# Side-chain swaps in a minibinder against a YhbY family RNA-binding protein

We begin with a minibinder of 79 residues that lays its first and third helices against a helix of its target, a YhbY family RNA-binding protein from Spirochaetota. Every structure and every change in binding here comes from a computational model, and none is measured.

Here is the target: MDLTSTQRSFLTKLAHEVQPVVMLGKAGLTDQVIAALSQALEDHELVKMRFQGFKDEKRALAITAGERSSAVLVRLLGNNAVYFRVSSDPDKRKIRLPRG

And here is the starting binder: GFGFTPEFEAGLRRLFRTNRRAAREEYQGDVSEETLAYADRKALEYAVKKRLDPDKNVTILARVYARAVKELRARLAAQ

Co-folded model of the target and the binder:
Amino acid sequence: MDLTSTQRSFLTKLAHEVQPVVMLGKAGLTDQVIAALSQALEDHELVKMRFQGFKDEKRALAITAGERSSAVLVRLLGNNAVYFRVSSDPDKRKIRLPRG
Amino acid sequence: GFGFTPEFEAGLRRLFRTNRRAAREEYQGDVSEETLAYADRKALEYAVKKRLDPDKNVTILARVYARAVKELRARLAAQ
Repeated sequence: MDLTSTQRSFLTKLAHEVQPVVMLGKAGLTDQVIAALSQALEDHELVKMRFQGFKDEKRALAITAGERSSAVLVRLLGNNAVYFRVSSDPDKRKIRLPRG
Repeated sequence: GFGFTPEFEAGLRRLFRTNRRAAREEYQGDVSEETLAYADRKALEYAVKKRLDPDKNVTILARVYARAVKELRARLAAQ
């Protein structure tokens, strides 16, 4: 799923109020981290993952986590990666993306 | 010969794709194909030397890749 620049800006603004509920710690991209990220996305669609202890590798890790959770990496903001994925449960779909 | 297993080659292709995207985003497109090819090679050499599965060693290979990008960008800027 590709997002337009308008959609990315929209989601970035919404993400300001989102608390990071997934942590990427010393062990890296474990199956447990990917499972946690995937579940949070299914429940909330817009999720922050917080990096702990990473430096130059953050962006590649953020991209990999998005690919493995089938989510769009919206933005990397400091130590937080913002992801979006439409929930498979129609009742959990709360975010409506702007057109174009 | 120099043949890699299909699994290792697939892992390398994912490594290169992901890290090239990361580098282009980090520098807002200001990264040459020469620099990306250099970083691909350095990450490959490291993975082969240490016998690392690229899909299971994302952190260290991303670190190697990012450092290689910074190194060559700096070297080229000094010319």

Along the binder's first helix, Thr18, Arg21 and Ala22 cover a patch formed by target Arg59, Ala60 and Ile63. Salt bridges flank it: binder Arg17 pairs with target Glu67, and binder Glu25 and Glu26 pair with target Arg59.

On the binder's third helix, Val58 rests on target Leu61 and Thr64, Thr59 on target Phe54, Ala62 on target Glu57, and Ala66 on target Asp56. Binder Arg63 and Lys70 form salt bridges with target Glu57 and Asp56, respectively. From a loop, binder Asp55 makes a backbone hydrogen bond with target Arg68.

## 1. Tyrosine in place of Glu26

Where tyrosine is put in place of Glu26, this binder's predicted affinity is about the same. The glutamate forms a salt bridge with target Arg59, whereas the tyrosine only grazes that residue. So this bridge seems dispensable, perhaps because binder Glu25 pairs with the same arginine. With nothing gained, we keep the starting design.

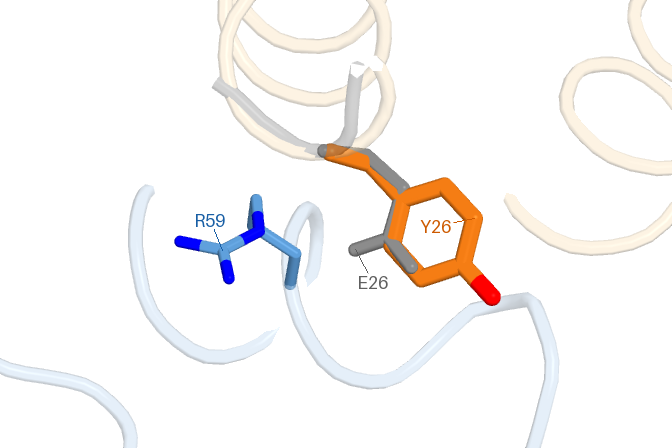
Tyrosine in place of binder Glu26 beside target Arg59, with the old side chain in gray, the new one in orange and the target in blue. Throughout, dashed lines are the polar contacts of just the one model drawn; the text counts only contacts that most of the models share.

## 2. Glutamate in place of Arg63

With glutamate in place of Arg63, the binder's modelled grip on the target loosens sharply. The arginine reaches from the third helix to pair with target Glu57, and the variant has no reliable bound arrangement. The likely reason is that we have turned an attraction into a repulsion by setting one acid opposite another.

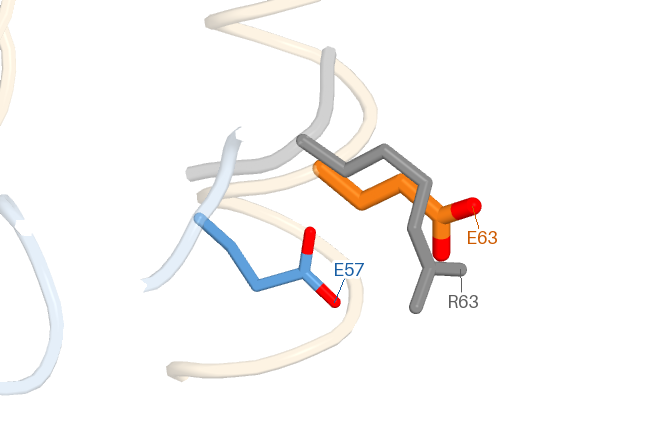
Glutamate in place of binder Arg63, shown with target Glu57.

## 3. Lysine in place of Ala62, glutamate in place of Lys70

If the binder takes on lysine in place of Ala62 and glutamate in place of Lys70, its predicted engagement with the target is badly impaired. Beforehand, the alanine sits against target Glu57 and the lysine pairs with target Asp56. Afterwards, the binder cannot be placed with confidence. A long side chain may crowd position 62, and an acid at 70 may repel the aspartate, but we cannot separate the effects.

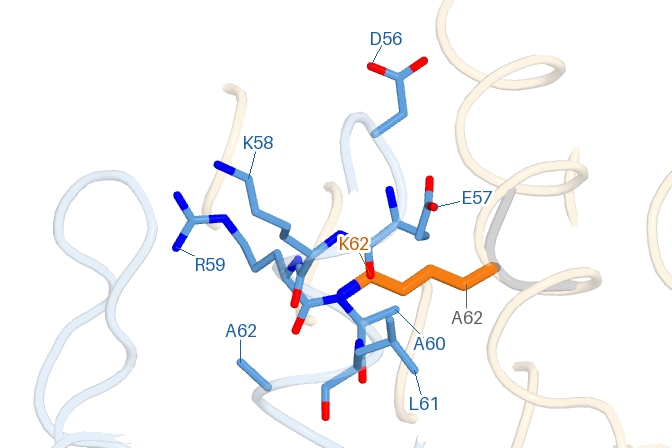
Lysine in place of binder Ala62, laid onto the earlier design's pose, with target residues Asp56 through Ala62.

## 4. Arginine in place of both Thr59 and Lys70

Where arginine stands in place of both Thr59 and Lys70, the binder's computed affinity falls steeply. The threonine lies against target Phe54 and the lysine bridges to target Asp56, but the variant finds no convincing way to dock. Arginine preserves the charge at 70, so we might suspect the bulky, charged newcomer beside the phenylalanine ring. Neither swap is tested alone, however.

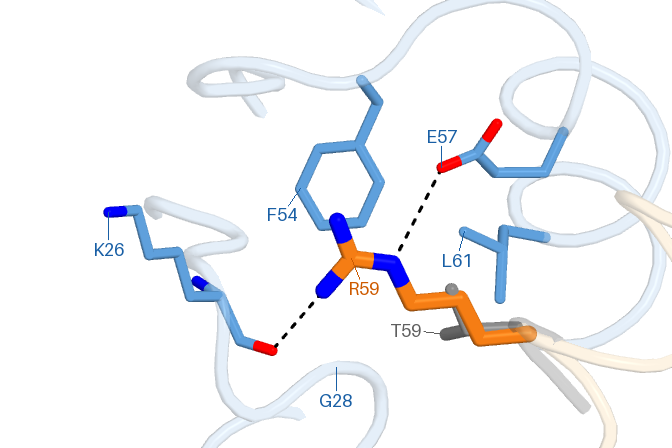
Arginine in place of binder Thr59, among target Lys26, Gly28, Phe54, Glu57 and Leu61.

## 5. Aspartate in place of Ala22

The variant with aspartate in place of Ala22 is expected to grip the target far more loosely. The alanine's methyl group tucks against target Arg59 and Ala60, and with aspartate there the binding geometry becomes uncertain. This looks like a close fit, with little room for a larger group, especially one that needs water around its charge.

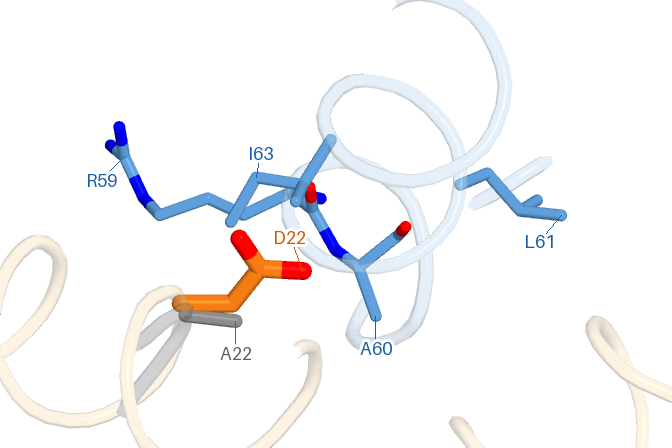
Aspartate in place of binder Ala22, laid onto the earlier design's pose, with target Arg59, Ala60, Leu61 and Ile63.

## 6. Aspartate in place of Ser32, glutamate in place of Asp55

If the binder takes on aspartate in place of Ser32 and glutamate in place of Asp55, its modelled engagement is essentially preserved. Both positions lie in loops, and 32 makes no lasting contact with the target in either form. At 55, glutamate keeps the backbone hydrogen bond to target Arg68 and adds a salt bridge to it. That brings no evident benefit, possibly because water competes well for exposed charges. The starting design remains the best so far.

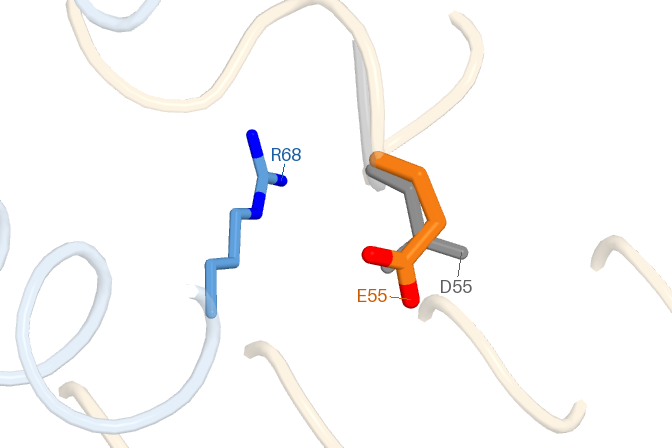
Glutamate in place of binder Asp55, shown with target Arg68.

## 7. Proline in place of Arg21

Where proline goes in place of Arg21, predicted affinity holds roughly steady. The arginine's contact with target Ile63 disappears, and elsewhere binder Lys70 comes close to the like charge of target Lys55. Proline also tends to disturb helices, so the contacts do not explain why this swap is tolerated. We do not carry it forward.

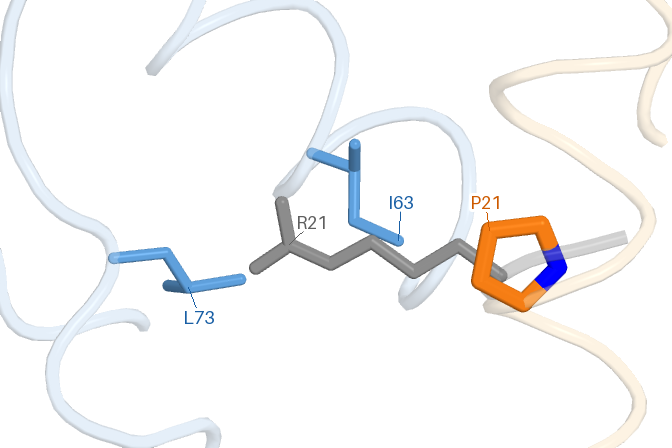
Proline in place of binder Arg21, shown with target Ile63 and Leu73.

## 8. Isoleucine in place of Thr18

With isoleucine in place of Thr18, the binder's computed grip tightens greatly. The threonine touches target Ala60 and Ile63. Isoleucine keeps those contacts and reaches farther along the target helix, to Thr64 and Glu67.

Both side chains branch at the beta carbon, but isoleucine has an ethyl group where threonine has a hydroxyl. It probably fills this largely nonpolar patch more completely, with no polar group to bury. This becomes the best design so far, and we build on it from here.

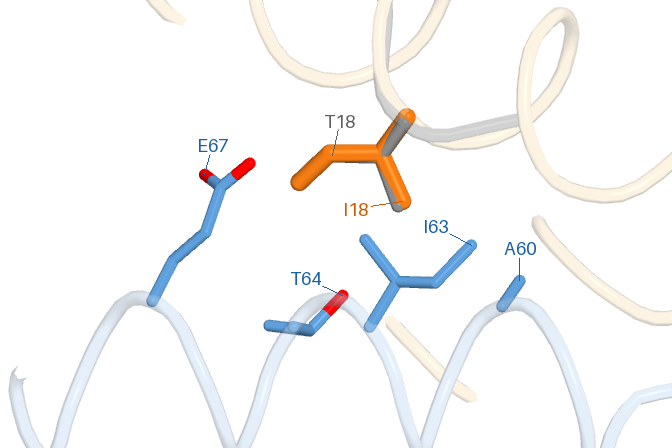
Isoleucine in place of binder Thr18, with target Ala60, Ile63, Thr64 and Glu67.

## 9. Alanine in place of Val58

If the binder takes on alanine in place of Val58, its engagement is predicted to suffer severely. Valine nestles against target Leu61 and Thr64, while alanine scarcely reaches the leucine. The backbone hydrogen bond between binder Asp55 and target Arg68 goes too. This suggests that valine both buries nonpolar surface and steadies the neighbouring loop.

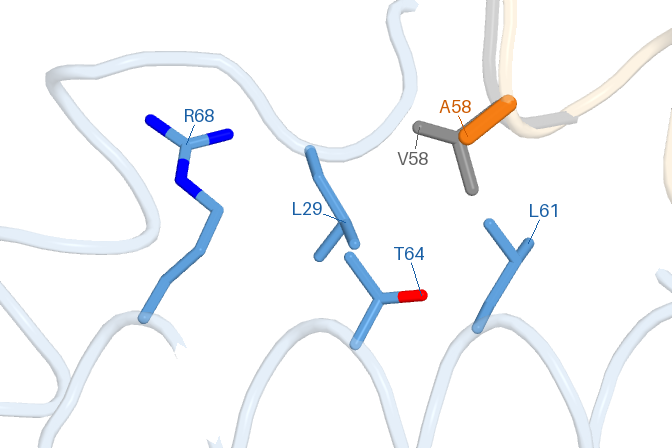
Alanine in place of binder Val58, with target Leu29, Leu61, Thr64 and Arg68.

## 10. Lysine in place of Ala22, tyrosine in place of Glu26

Where we have lysine in place of Ala22 and tyrosine in place of Glu26, modelled affinity drops a long way. The original residues both meet target Arg59, the alanine also touches target Ala60, and the variant yields no trustworthy complex. Tyrosine alone makes little difference in the starting design, so suspicion falls on the lysine, a long, positive side chain in a tight spot beside an arginine.

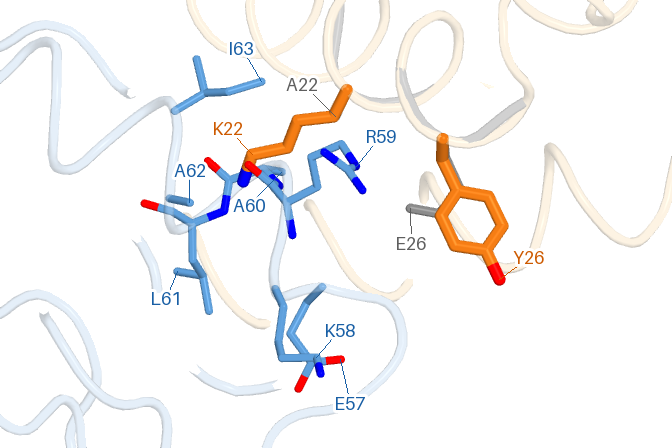
Lysine and tyrosine in place of binder Ala22 and Glu26, laid onto the earlier design's pose, with target residues Glu57 through Ile63.

## 11. Methionine in place of Ile18, arginine in place of Lys70

The variant with methionine in place of Ile18 and arginine in place of Lys70 has a much looser predicted grip. Methionine still meets target Ile63, Thr64 and Glu67 but loses target Ala60, and binder Glu25 no longer lies snugly against target Arg59. The new arginine maintains the salt bridge to target Asp56. The contacts point toward a poorer fit for flexible, unbranched methionine, though the arginine may share the blame.

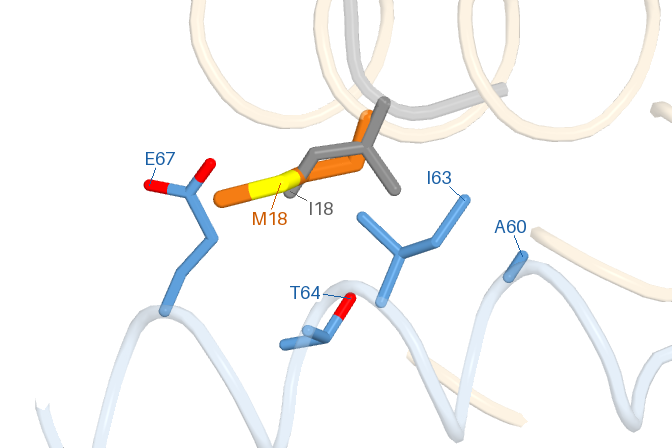
Methionine in place of binder Ile18, with target Ala60, Ile63, Thr64 and Glu67.

## 12. Glutamate in place of Asn19

If the binder takes on glutamate in place of Asn19, its computed engagement is heavily impaired. Yet either residue, sitting on the first helix, only brushes target Ala60. Farther away, binder Val58 trades target Thr64 for Leu29, and binder Lys70 settles against target Asp56. These small shifts offer no clear explanation for so large a loss.

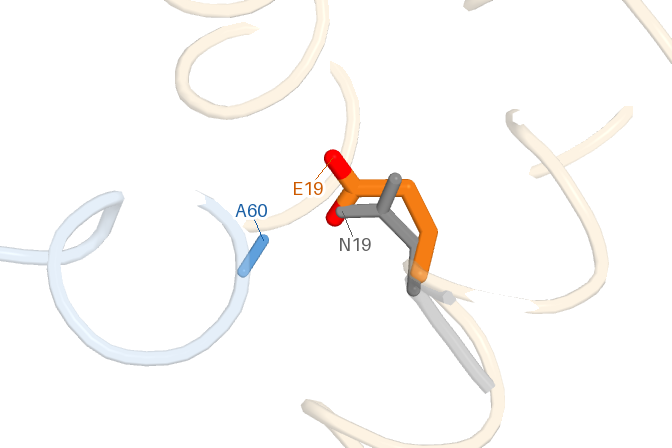
Glutamate in place of binder Asn19, shown with target Ala60.

## 13. Tryptophan in place of Glu26

Where tryptophan is put in place of Glu26, the expected affinity is more or less unchanged. The salt bridge to target Arg59 gives way to a glancing contact, just as it does with tyrosine. This position apparently has room for a large ring but little use for one. The best design so far keeps its glutamate.

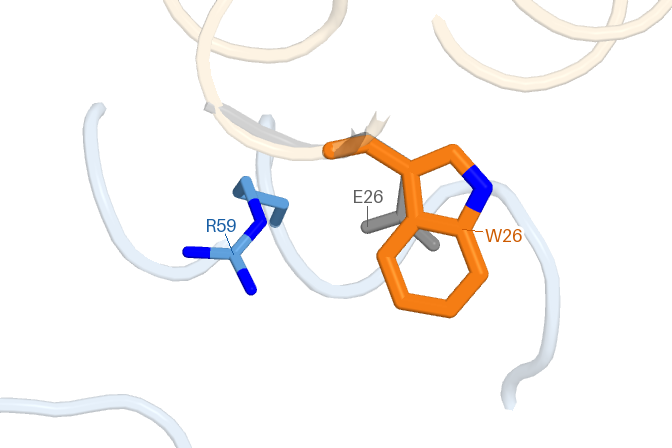
Tryptophan in place of binder Glu26, shown with target Arg59.

## 14. Glutamate in place of Ala22, arginine in place of Val58

With glutamate in place of Ala22 and arginine in place of Val58, the modelled grip slackens drastically. We give up an alanine against target Arg59 and Ala60 and a valine against target Leu61 and Thr64, and no dependable binding mode emerges. Each swap puts a long, charged side chain where a compact, nonpolar one fits, so either could be responsible.

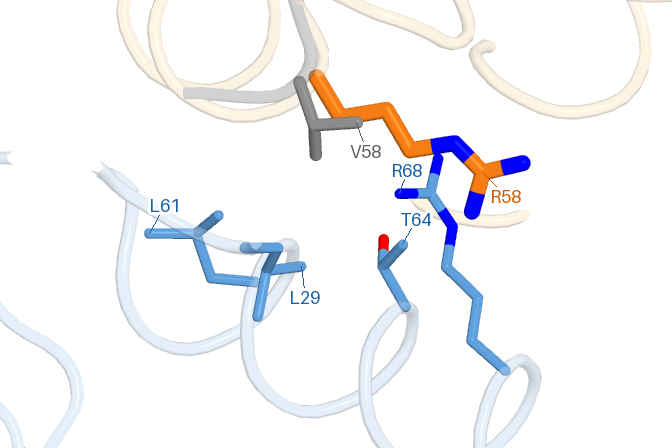
Arginine in place of binder Val58, laid onto the earlier design's pose, with target Leu29, Leu61, Thr64 and Arg68.

## 15. Methionine in place of Ala22

If the binder takes on methionine in place of Ala22, its predicted engagement is far weaker. The alanine's close fit against target Arg59 and Ala60 again gives way to an uncertain placement. Methionine is uncharged, yet it fares like the acidic and basic replacements here. What they all share is greater size than alanine, which makes crowding the simplest explanation.

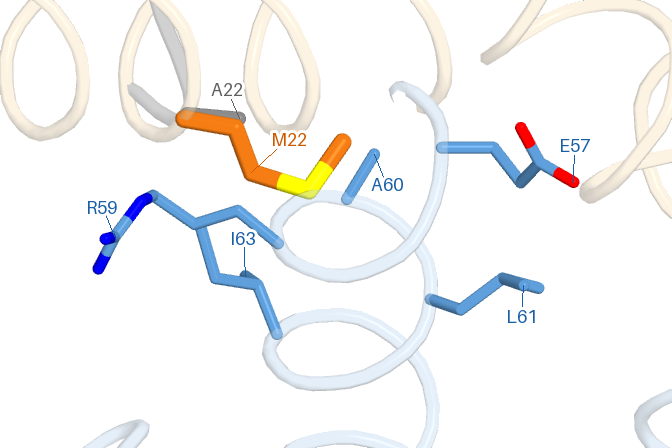
Methionine in place of binder Ala22, laid onto the earlier design's pose, with target Glu57, Arg59, Ala60, Leu61 and Ile63.

## 16. Isoleucine in place of Phe16, aspartate in place of Glu26

Where isoleucine goes in place of Phe16 and aspartate in place of Glu26, this binder's computed affinity climbs. Position 16 has no persistent contact with the target before or after. At 26, the shorter aspartate keeps the salt bridge to target Arg59 and now also presses against that residue. Meanwhile, binder Val58 shifts from target Thr64 to Leu29.

The closer fit at the arginine may help, but the isoleucine could be acting within the binder's own fold, so neither gets sole credit. We keep both swaps.

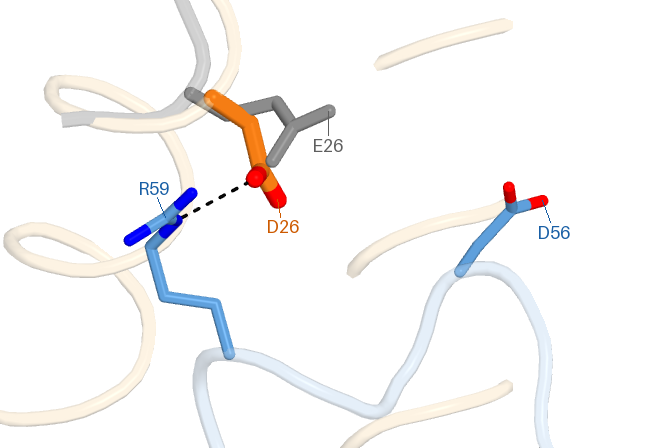
Aspartate in place of binder Glu26, shown with target Asp56 and Arg59.

## What this target wants from a binder

The best design overall carries isoleucine in place of Phe16, isoleucine in place of Thr18 and aspartate in place of Glu26. It is predicted to bind far better than the start, and its interface is modelled with confidence.

Here is its sequence: GFGFTPEFEAGLRRLIRINRRAAREDYQGDVSEETLAYADRKALEYAVKKRLDPDKNVTILARVYARAVKELRARLAAQ

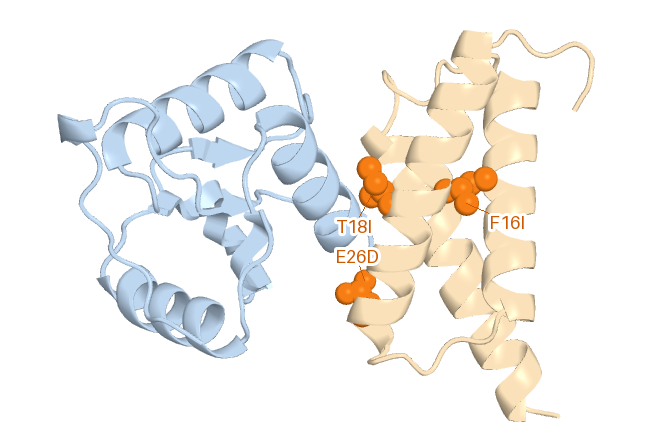
The whole final complex, with the target in pale blue, the binder in pale orange and the side chains that differ from the start as orange spheres.

The predictions favor closely fitted nonpolar side chains along the target helix. That means isoleucine at binder position 18, spanning target Ala60, Ile63, Thr64 and Glu67. It means a small alanine at binder position 22, against target Arg59 and Ala60, and the branched bulk of valine at binder position 58, against target Leu61.

Around that core, they favor complementary charges, most clearly binder Arg63 opposite target Glu57. The best design also keeps binder Arg17, Glu25 and Lys70 paired with target Glu67, Arg59 and Asp56, and compact residues at binder positions 59 and 62, although none of these is tested alone. Binder position 26 is more forgiving, with aspartate in the best combination.

The predictions argue against enlarging binder Ala22, trimming Val58, or putting glutamate in place of Arg63 or Asn19. For this target, they suggest getting the size and shape of the core side chains settled first, since an extra salt bridge at the edge may add little.